# Replacements in a nanobody against a NUDIX domain protein

A tyrosine on a β-strand, with its broad ring and polar tip, is the most distinctive residue of this site on a NUDIX domain-containing protein from Eubacteriales. The binder is a 116-residue nanobody. All structures and binding effects described here are computed, and none is measured.

Target sequence: MKEEIKEIIKPYKESYIREMRKNIGHDPLMTTACGVIIENSKGEILLQQRKDNGKWGLPGGAMEIGEKYIDAAKREVFEEVGIEVENLYLFGIYSGEDRIIVYPNNDICCVTSIIFKTTEYKGKILQETDETLRHIFFNRDTLPDEINEFDKRYIKDWKRNIAEIIIG

Starting nanobody: EVQLVESGGGLVQPGRSLTLSCAASGFTISTYYMGWYRQAPGKQRELVAAINYTDTDYADSVKGRFTISRDNAKNSIYLQMNSLRPEDTALYYCAAIRSMSNDYNWGQGTQVTVSS

This is the structural model for those sequences.
């Protein structure tokens, strides 16, 4: 990659959305998030509780510019949970009108999501991070009520235990 | 544990001013979309003012009269409301939402009543 291109990309790696807003203002911005369904040996799902709203969801977050999907997923799990996930399989991809966000200042973001699944991980799960209160494995029958809006579909699909890759 | 707490509401005469405050605890507002909303009796909640970094936006009905601001050191946003009118009477809410999330965090609200 040419050096001039590396310099152009550099500020976007620190905050993609912030830098894009300098150029596009409020116009719709399509973004990609990656998340991971992590099951333990009991078939329970690892969820994390957000510090800012107390709601539960998958480990995951924004894909950085130039990042591969699997690398984004692994990075977010390590940052948020403190563990290394292995053997990630594509669980599903999600898009559509219900993933369009209109923010208070009229910024518009459309979130597309790539969700992986694995049963293989190593390391010690962090108790609390800057962004999460706690991390808990939940049984399929005792899922928490307060789930982040975008994570509801992933968890619903996981609970149904469908063999096919979800294209939502 | 995680809260937005509004304050500064009250009863004021038309033409007067109020400053609303919203203090956040449990998270840092500097990376969030922040806004003030209001809800009058029998009406839908509506956006009043929004701030993202230094970018601001206002409802047409309050432009030139209201000013939103942010103080990252105090983890707070403010709404300076000048030239208040009876139509500004409402319960005023602070809201926060982070990028790529459709899950808002709302305060409990502070009442502003503009009456003679």
């Amino acid at each position: 990659m040419k050096e001039e291109i590396k310099e152009i990309i550099k500020p976007y790696k620190e905050s993609y959305i912030r830098e894009m807003r300098k150029n596009i203002g409020h116009d719709p911005l399509m973004t990609t998030a990656c998340g991971v369904i992590i099951e333990n040996s009991k078939g329970e799902i690892l969820l994390q509780q957000r510090k800012d709203n107390g709601k539960w969801g998958l480990p995951g977050g924004a894909m950085e510019i130039g990042e591969k999907y699997i690398d984004a997923a692994k990075r977010e799990v390590f940052e948020e949970v403190g563990i290394e996930v292995e053997n990630l399989y594509l669980f599903g991809i999600y898009s559509g009108e219900d993933r369009i966000i209109v923010y208070p200042n009229n910024d518009i973001c459309c979130v597309t999501s790539i969700i992986f699944k694995t049963t293989e991980y190593k390391g010690k799960i962090l108790q609390e991070t800057d962004e999460t209160l706690r991390h808990i494995f939940f049984n399929r029958d005792t899922l928490p009520d307060e789930i982040n809006e975008f994570d509801k579909r992933y968890i619903k699909d996981w609970k149904r235990n469908i063999a096919e890759i979800i294209i939502g | 544990e995680v809260q937005l707490v509004e304050s500064g509401g009250g009863l004021v005469q038309p033409g007067r001013s109020l400053t609303l405050s919203c203090a956040a605890s449990g998270f840092t507002i500097s990376t969030y979309y922040m806004g003030w909303y209001r809800q009058a009796p029998g009406k839908q909640r509506e956006l009043v003012a929004a701030i993202n970094y230094t970018d601001t936006d206002y409802a047409d009905s309050v432009k030139g009269r209201f000013t939103i601001s942010r103080d990252n050191a105090k983890n707070s946003i403010y709404l300076q409301m000048n030239s208040l009118r009876p139509e500004d009477t409402a319960l005023y809410y602070c809201a926060a939402i982070r990028s790529m999330s459709n899950d808002y965090n709302w305060g409990q609200g502070t009442q502003v009543t503009v009456s003679s």

Residues are numbered sequentially along each chain, without an antibody numbering scheme. Each variant makes one replacement in the reference, the best design up to that point, and is compared with it.

## A50T

Q: Is the nanobody a worse binder after A50T, in CDR2?

A: Yes, it is predicted to bind worse. Threonine adds bulk and a hydroxyl, but neither version can be placed reliably on the target, so contacts cannot explain the loss. The starting design remains the reference.

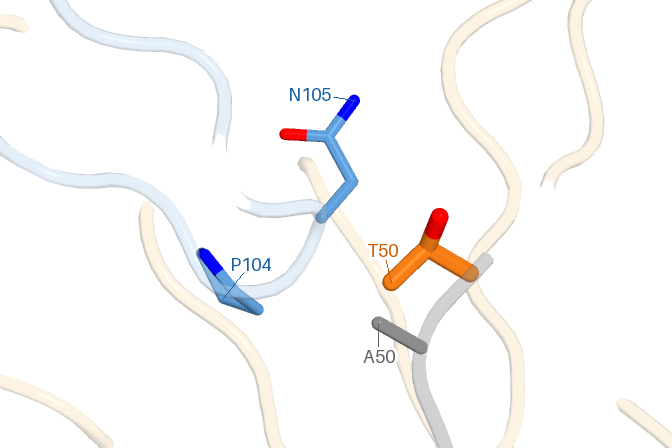
A50T near target P104 and N105, with the old side chain gray, the new one orange and target residues blue. Here and below, any dashes link polar atoms that lie close in one sampled model; only those that persist from model to model count as bonds in the text.

## N102P

Q: Can N102P, in CDR3, be regarded as beneficial for engaging the target?

A: Yes, the predicted benefit is large. The previously uncertain complex becomes well defined, with the proline against target I101, E149 and F150. Its ring plausibly suits this partly nonpolar patch while restricting the loop's motion. N102P enters the reference.

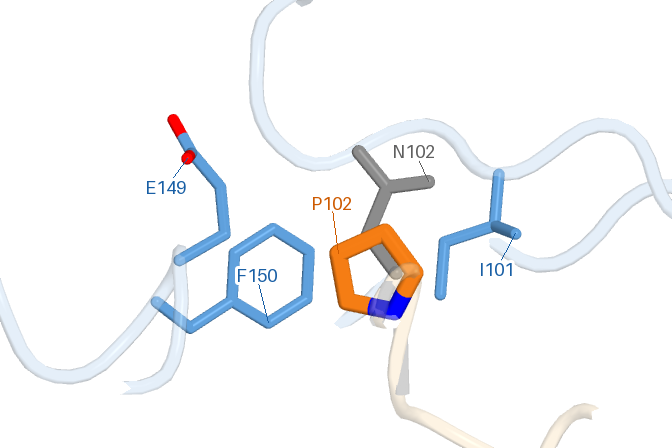
N102P beside target I101, E149 and F150.

## R98N

Q: How is R98N, in CDR3, expected to affect complex formation?

A: Complex formation is predicted to be strongly disfavoured. The arginine forms a salt bridge with target D52 and a backbone hydrogen bond to target Y103, and lies against target R50 despite their like charges. Asparagine leaves the binding mode uncertain, probably because a short, neutral side chain cannot replace the salt bridge. Arginine stays.

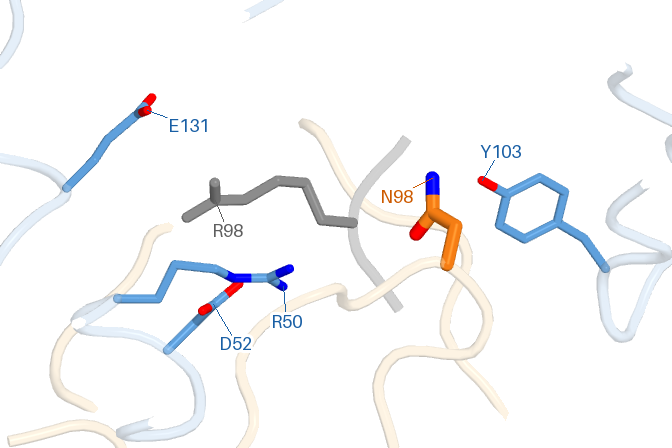
R98N overlaid on the reference pose, with target R50, D52 and Y103.

## M100L

Q: What is the binding outcome of M100L, in CDR3?

A: A large predicted reduction. Methionine nestles among target I17, T31, A33, A62 and V111, of which leucine retains only T31 and A62. Its own backbone hydrogen bond to target Y103 survives, but those from binder R98 and S101 disappear. Leucine seems to fit the pocket poorly and disturb its neighbours, so methionine stays.

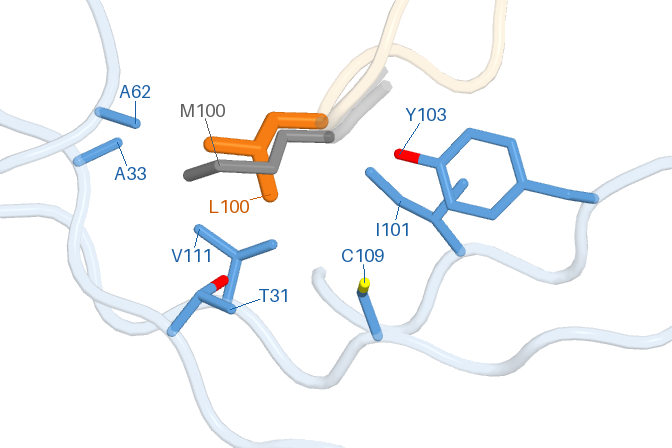
M100L among target T31, A33, A62, Y103 and V111.

## D55M

Q: If D55M goes into CDR2, is the complex more or less stable?

A: Less stable, by prediction. Methionine removes a negative charge close to target D107 and gains contact with target R21, G25 and H26. Both changes look helpful, so the contacts do not account for the result. The reference keeps aspartate.

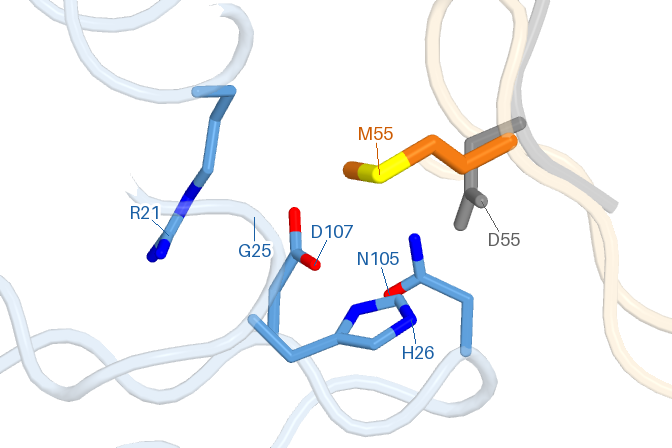
D55M with target R21, G25, H26 and D107.

## M100V

Q: What is the call on M100V: keep, cut or indifferent?

A: Cut; predicted binding worsens sharply, and no dependable arrangement of the complex emerges. Valine is nonpolar but short and branched, and probably cannot span the pocket from target I17 to V111 as methionine does.

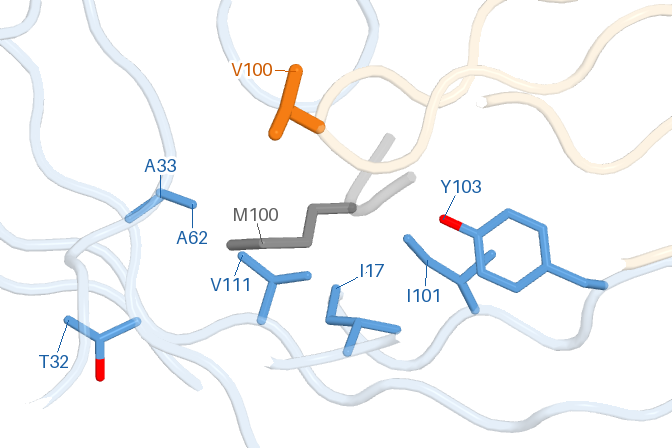
M100V overlaid on the reference pose, with target I17, A33, A62 and V111.

## D103S

Q: Does the nanobody bind worse than the reference after D103S, in CDR3?

A: Yes, predicted binding is far worse. The aspartate makes a salt bridge with target K55, rests against target N148 and E149, and hydrogen-bonds to the backbone of the latter. With serine, the nanobody's placement is uncertain. A neutral hydroxyl is apparently no substitute for the carboxylate, which stays.

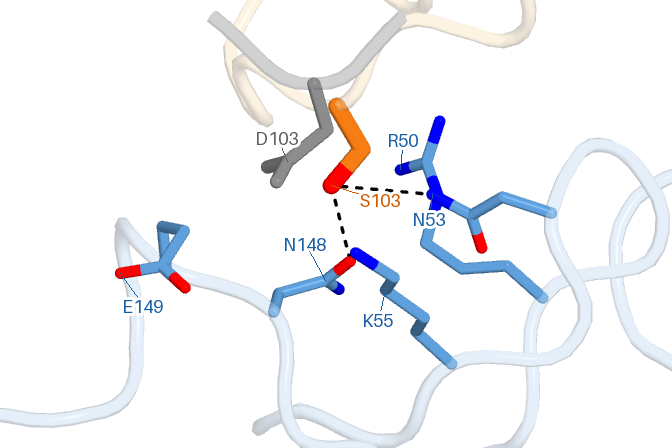
D103S near target K55, N148 and E149.

## S101I

Q: Is S101I, in CDR3, beneficial for engaging the target?

A: No, it is predicted to be highly detrimental. Serine hydrogen-bonds to target R50 and, through its backbone, to target Y103, whereas the variant has no reliable fit. Isoleucine lacks the hydroxyl and may crowd this polar spot. Serine is retained.

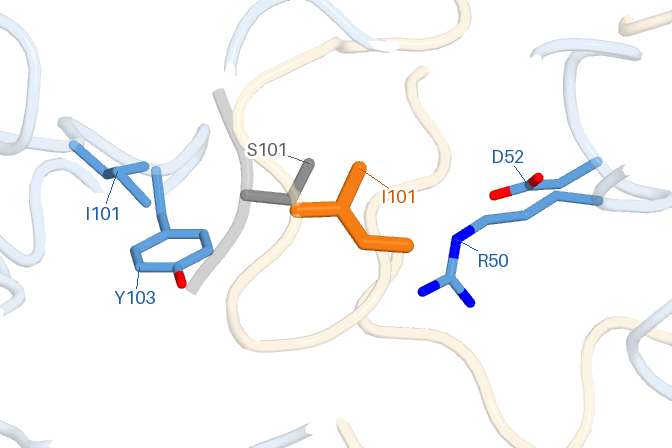
S101I beside target R50, D52 and Y103.

## D103F

Q: What does D103F do to complex formation?

A: It is predicted to disfavour it greatly, leaving the geometry of the complex unresolved. Phenylalanine offers more surface than aspartate, but cannot form the salt bridge with target K55 or the side-chain hydrogen bond to the target backbone. Those losses likely outweigh any packing, and the variant is dropped.

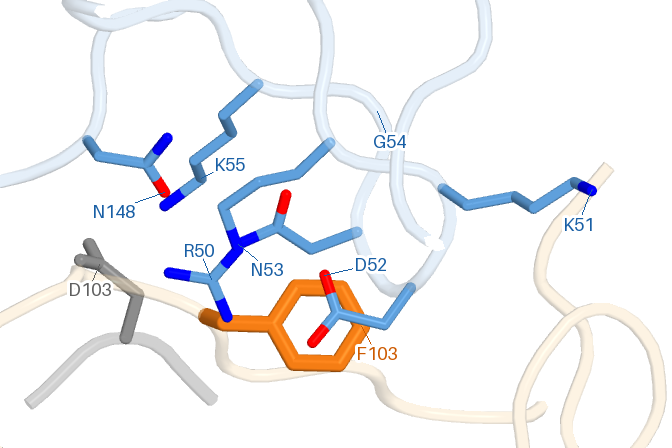
D103F overlaid on the reference pose, with target N53, K55 and N148.

## D103T

Q: What happens to binding with D103T?

A: A steep computed reduction, with no trustworthy placement on the target. Threonine is polar and close to aspartate in size, which suggests that the spot beside target K55 calls for the carboxylate's charge or geometry. The reference is unchanged.

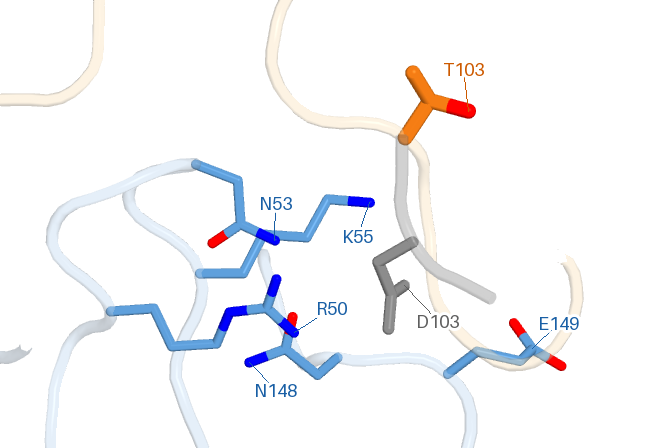
D103T overlaid on the reference pose, with target K55, N148 and E149.

## D103I

Q: With D103I in the binder, is the complex more or less stable?

A: Much less stable in the model, which settles on no clear orientation. Isoleucine presumably leaves target K55 and the backbone of target E149 without their polar partner. Aspartate stays, having outranked small polar, aromatic and aliphatic alternatives.

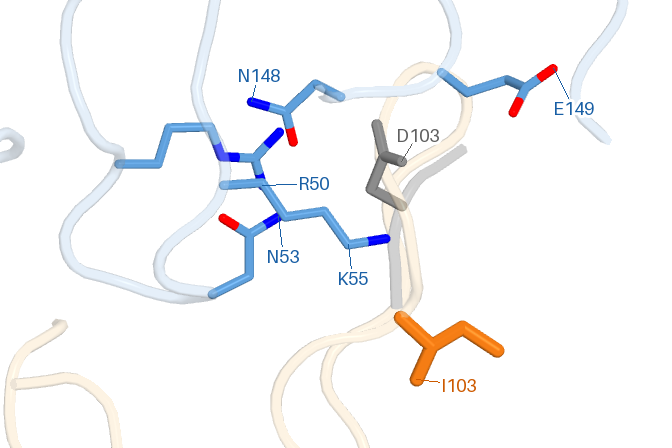
D103I overlaid on the reference pose, with target K55, N148 and E149.

## F27I

Q: Keep, cut or indifferent for F27I, in CDR1?

A: Cut; predicted binding worsens. Both side chains touch target D52. Elsewhere, binder N105 loses contact with that aspartate, while binder N52 gains a hydrogen bond to target N105. The aromatic ring may better support the packing around target D52.

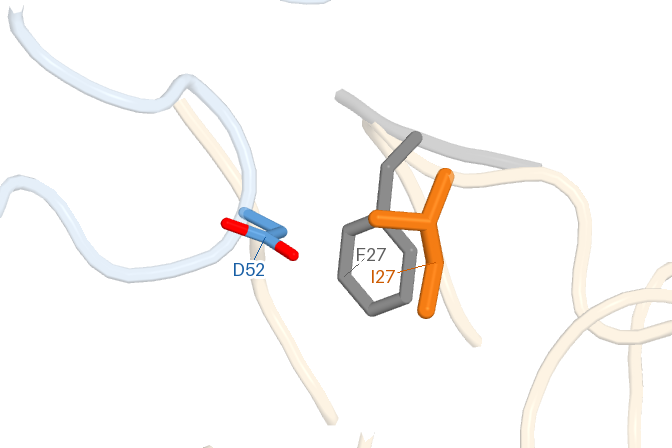
F27I next to target D52.

## M100R

Q: Is the nanobody a worse binder after M100R?

A: Yes, it is expected to bind far worse, and its position on the target becomes doubtful. Arginine is long and flexible like methionine, but burying its charge among target I17, A33, A62 and V111 is probably costly. Methionine remains.

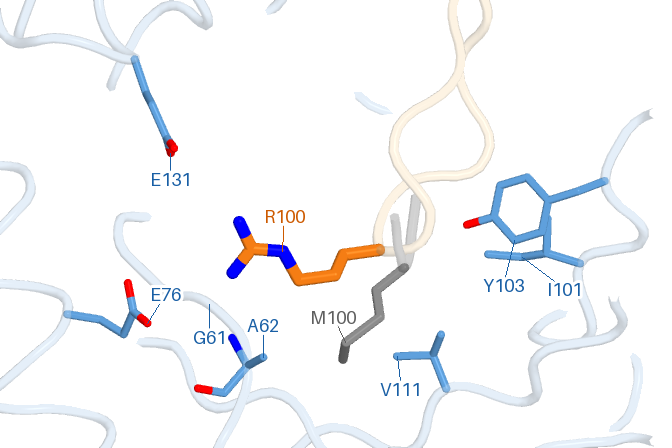
M100R overlaid on the reference pose, with target A62, E76, Y103 and V111.

## S99P

Q: Can S99P, in CDR3, be counted as beneficial for target engagement?

A: Yes, it is predicted to be highly beneficial. Serine and proline both only graze target I17 and Y103, so new contacts do not explain the gain. A less polar, more conformationally restricted residue may favour the loop's bound shape. S99P joins N102P in the reference.

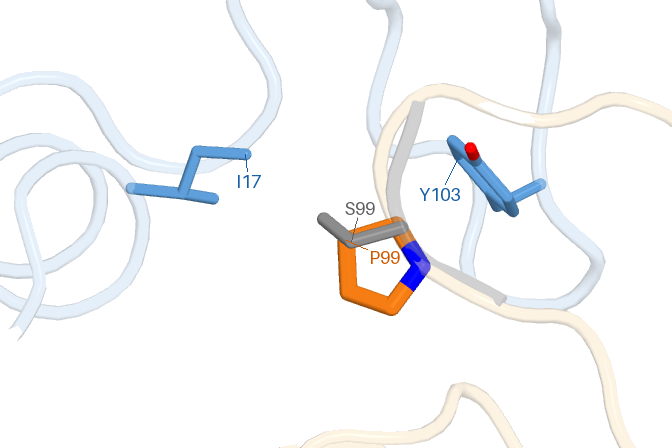
S99P near target I17 and Y103.

## N52Y

Q: What is the forecast for complex formation with N52Y, in CDR2?

A: It is predicted to be favoured. Asparagine's hydrogen bond to target D107 gives way to glancing contacts with target I17, R18, R21, N105 and D107. These hardly explain the gain, which may owe more to removing asparagine than to adding a ring. N52Y is carried forward.

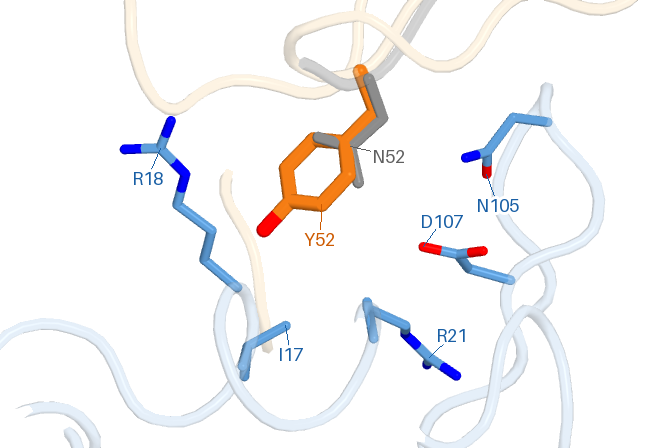
N52Y with target I17, R18, R21, N105 and D107.

## Y52G

Q: What is the binding outcome of Y52G?

A: No meaningful shift is predicted. Of tyrosine's light contacts, glycine keeps only that with target N105. Meanwhile, binder Y53 gains packing against target I17, and binder T54 against target R21 and K22. The ring appears dispensable, perhaps because its neighbours compensate. The reference keeps tyrosine.

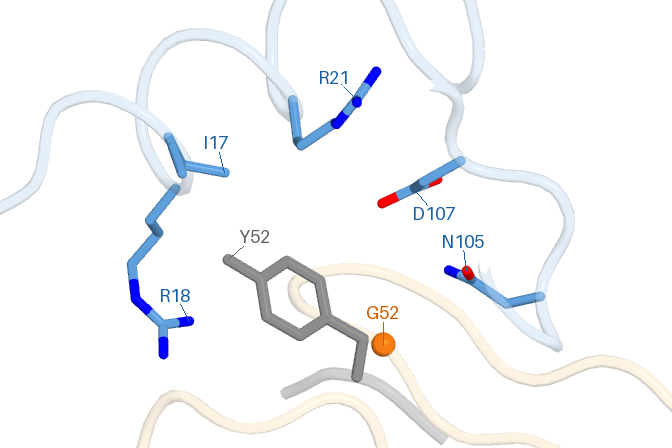
Y52G with target I17, R21, N105 and D107.

## P99I

Q: If P99I goes into CDR3, is the complex more or less stable?

A: About equally stable, as modelled. Isoleucine rests against target I17, whereas proline only brushes target I17 and Y103. Both are nonpolar and restrict the backbone more than serine, so either shared property could matter more than the ring itself. Proline stays.

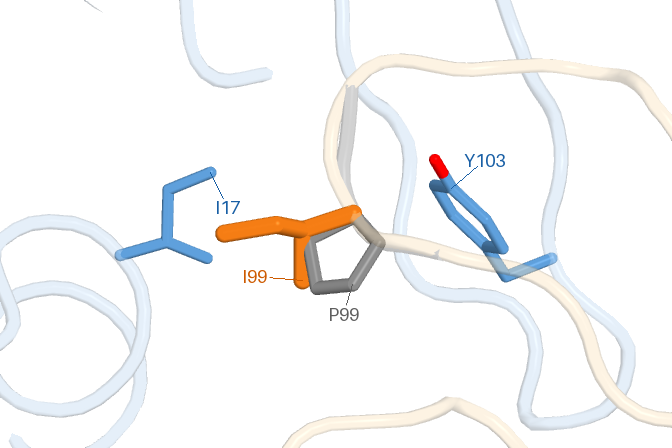
P99I beside target I17 and Y103.

## Y32V

Q: What is the call on Y32V, in CDR1: keep, cut or indifferent?

A: Cut; computed binding is far worse. Tyrosine both lies against target D52 and hydrogen-bonds to it, while the valine variant cannot be positioned with confidence. Valine has no hydroxyl and probably lacks the reach to maintain the packing.

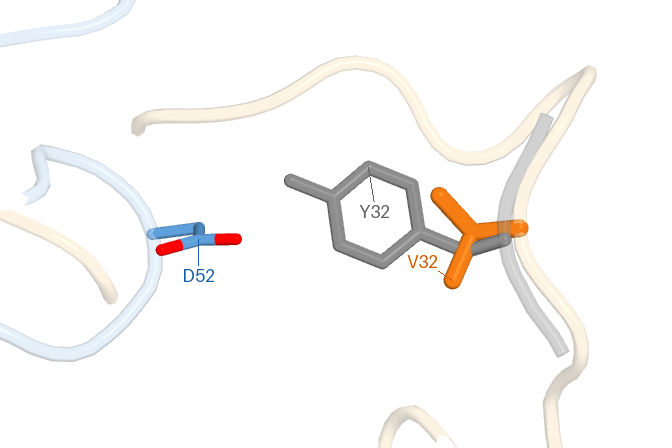
Y32V overlaid on the reference pose, with target D52.

## The resulting design

The best design overall carries N52Y/S99P/N102P. Its predicted binding is far better than that of the start, and its interface is modelled with confidence.

Final nanobody: EVQLVESGGGLVQPGRSLTLSCAASGFTISTYYMGWYRQAPGKQRELVAAIYYTDTDYADSVKGRFTISRDNAKNSIYLQMNSLRPEDTALYYCAAIRPMSPDYNWGQGTQVTVSS

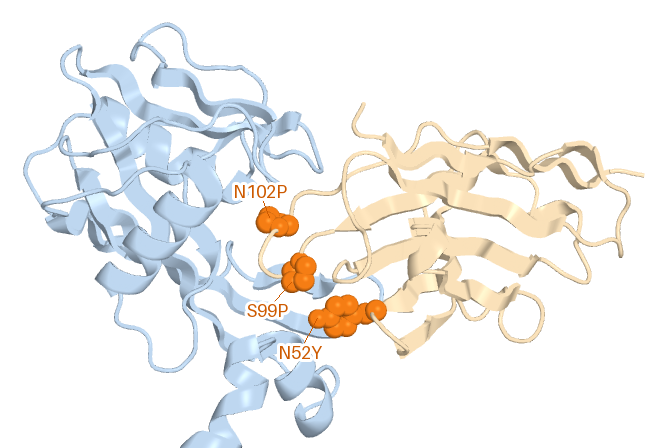
The whole final complex, with the target pale blue, the binder pale orange and the side chains of N52Y/S99P/N102P as orange spheres.

## What this target wants from a binder

The predictions favour an interface centred on CDR3, with binder R98, M100 and S101 making backbone hydrogen bonds to target Y103. Binder position 100 does best with a long, unbranched, nonpolar side chain, and P102 suits the patch at target I101 and F150. Proline or isoleucine serves at binder position 99.

Around this core, the predictions favour matched polar partners. Binder D103 pairs with target K55, and the small hydroxyl side chain of binder S101 meets target R50. Target D52 takes a positive charge from binder R98, aromatic packing from binder F27 and Y32, and a hydrogen bond from the latter. In CDR2, tyrosine and glycine do about equally well at position 52, while alanine is preferred to threonine at 50 and aspartate to methionine at 55.

The largest predicted losses mark what to avoid in the binder: branching or charge at 100, neutral replacements at 98 or 103, a bulky nonpolar residue at 101, and a short aliphatic one at 32.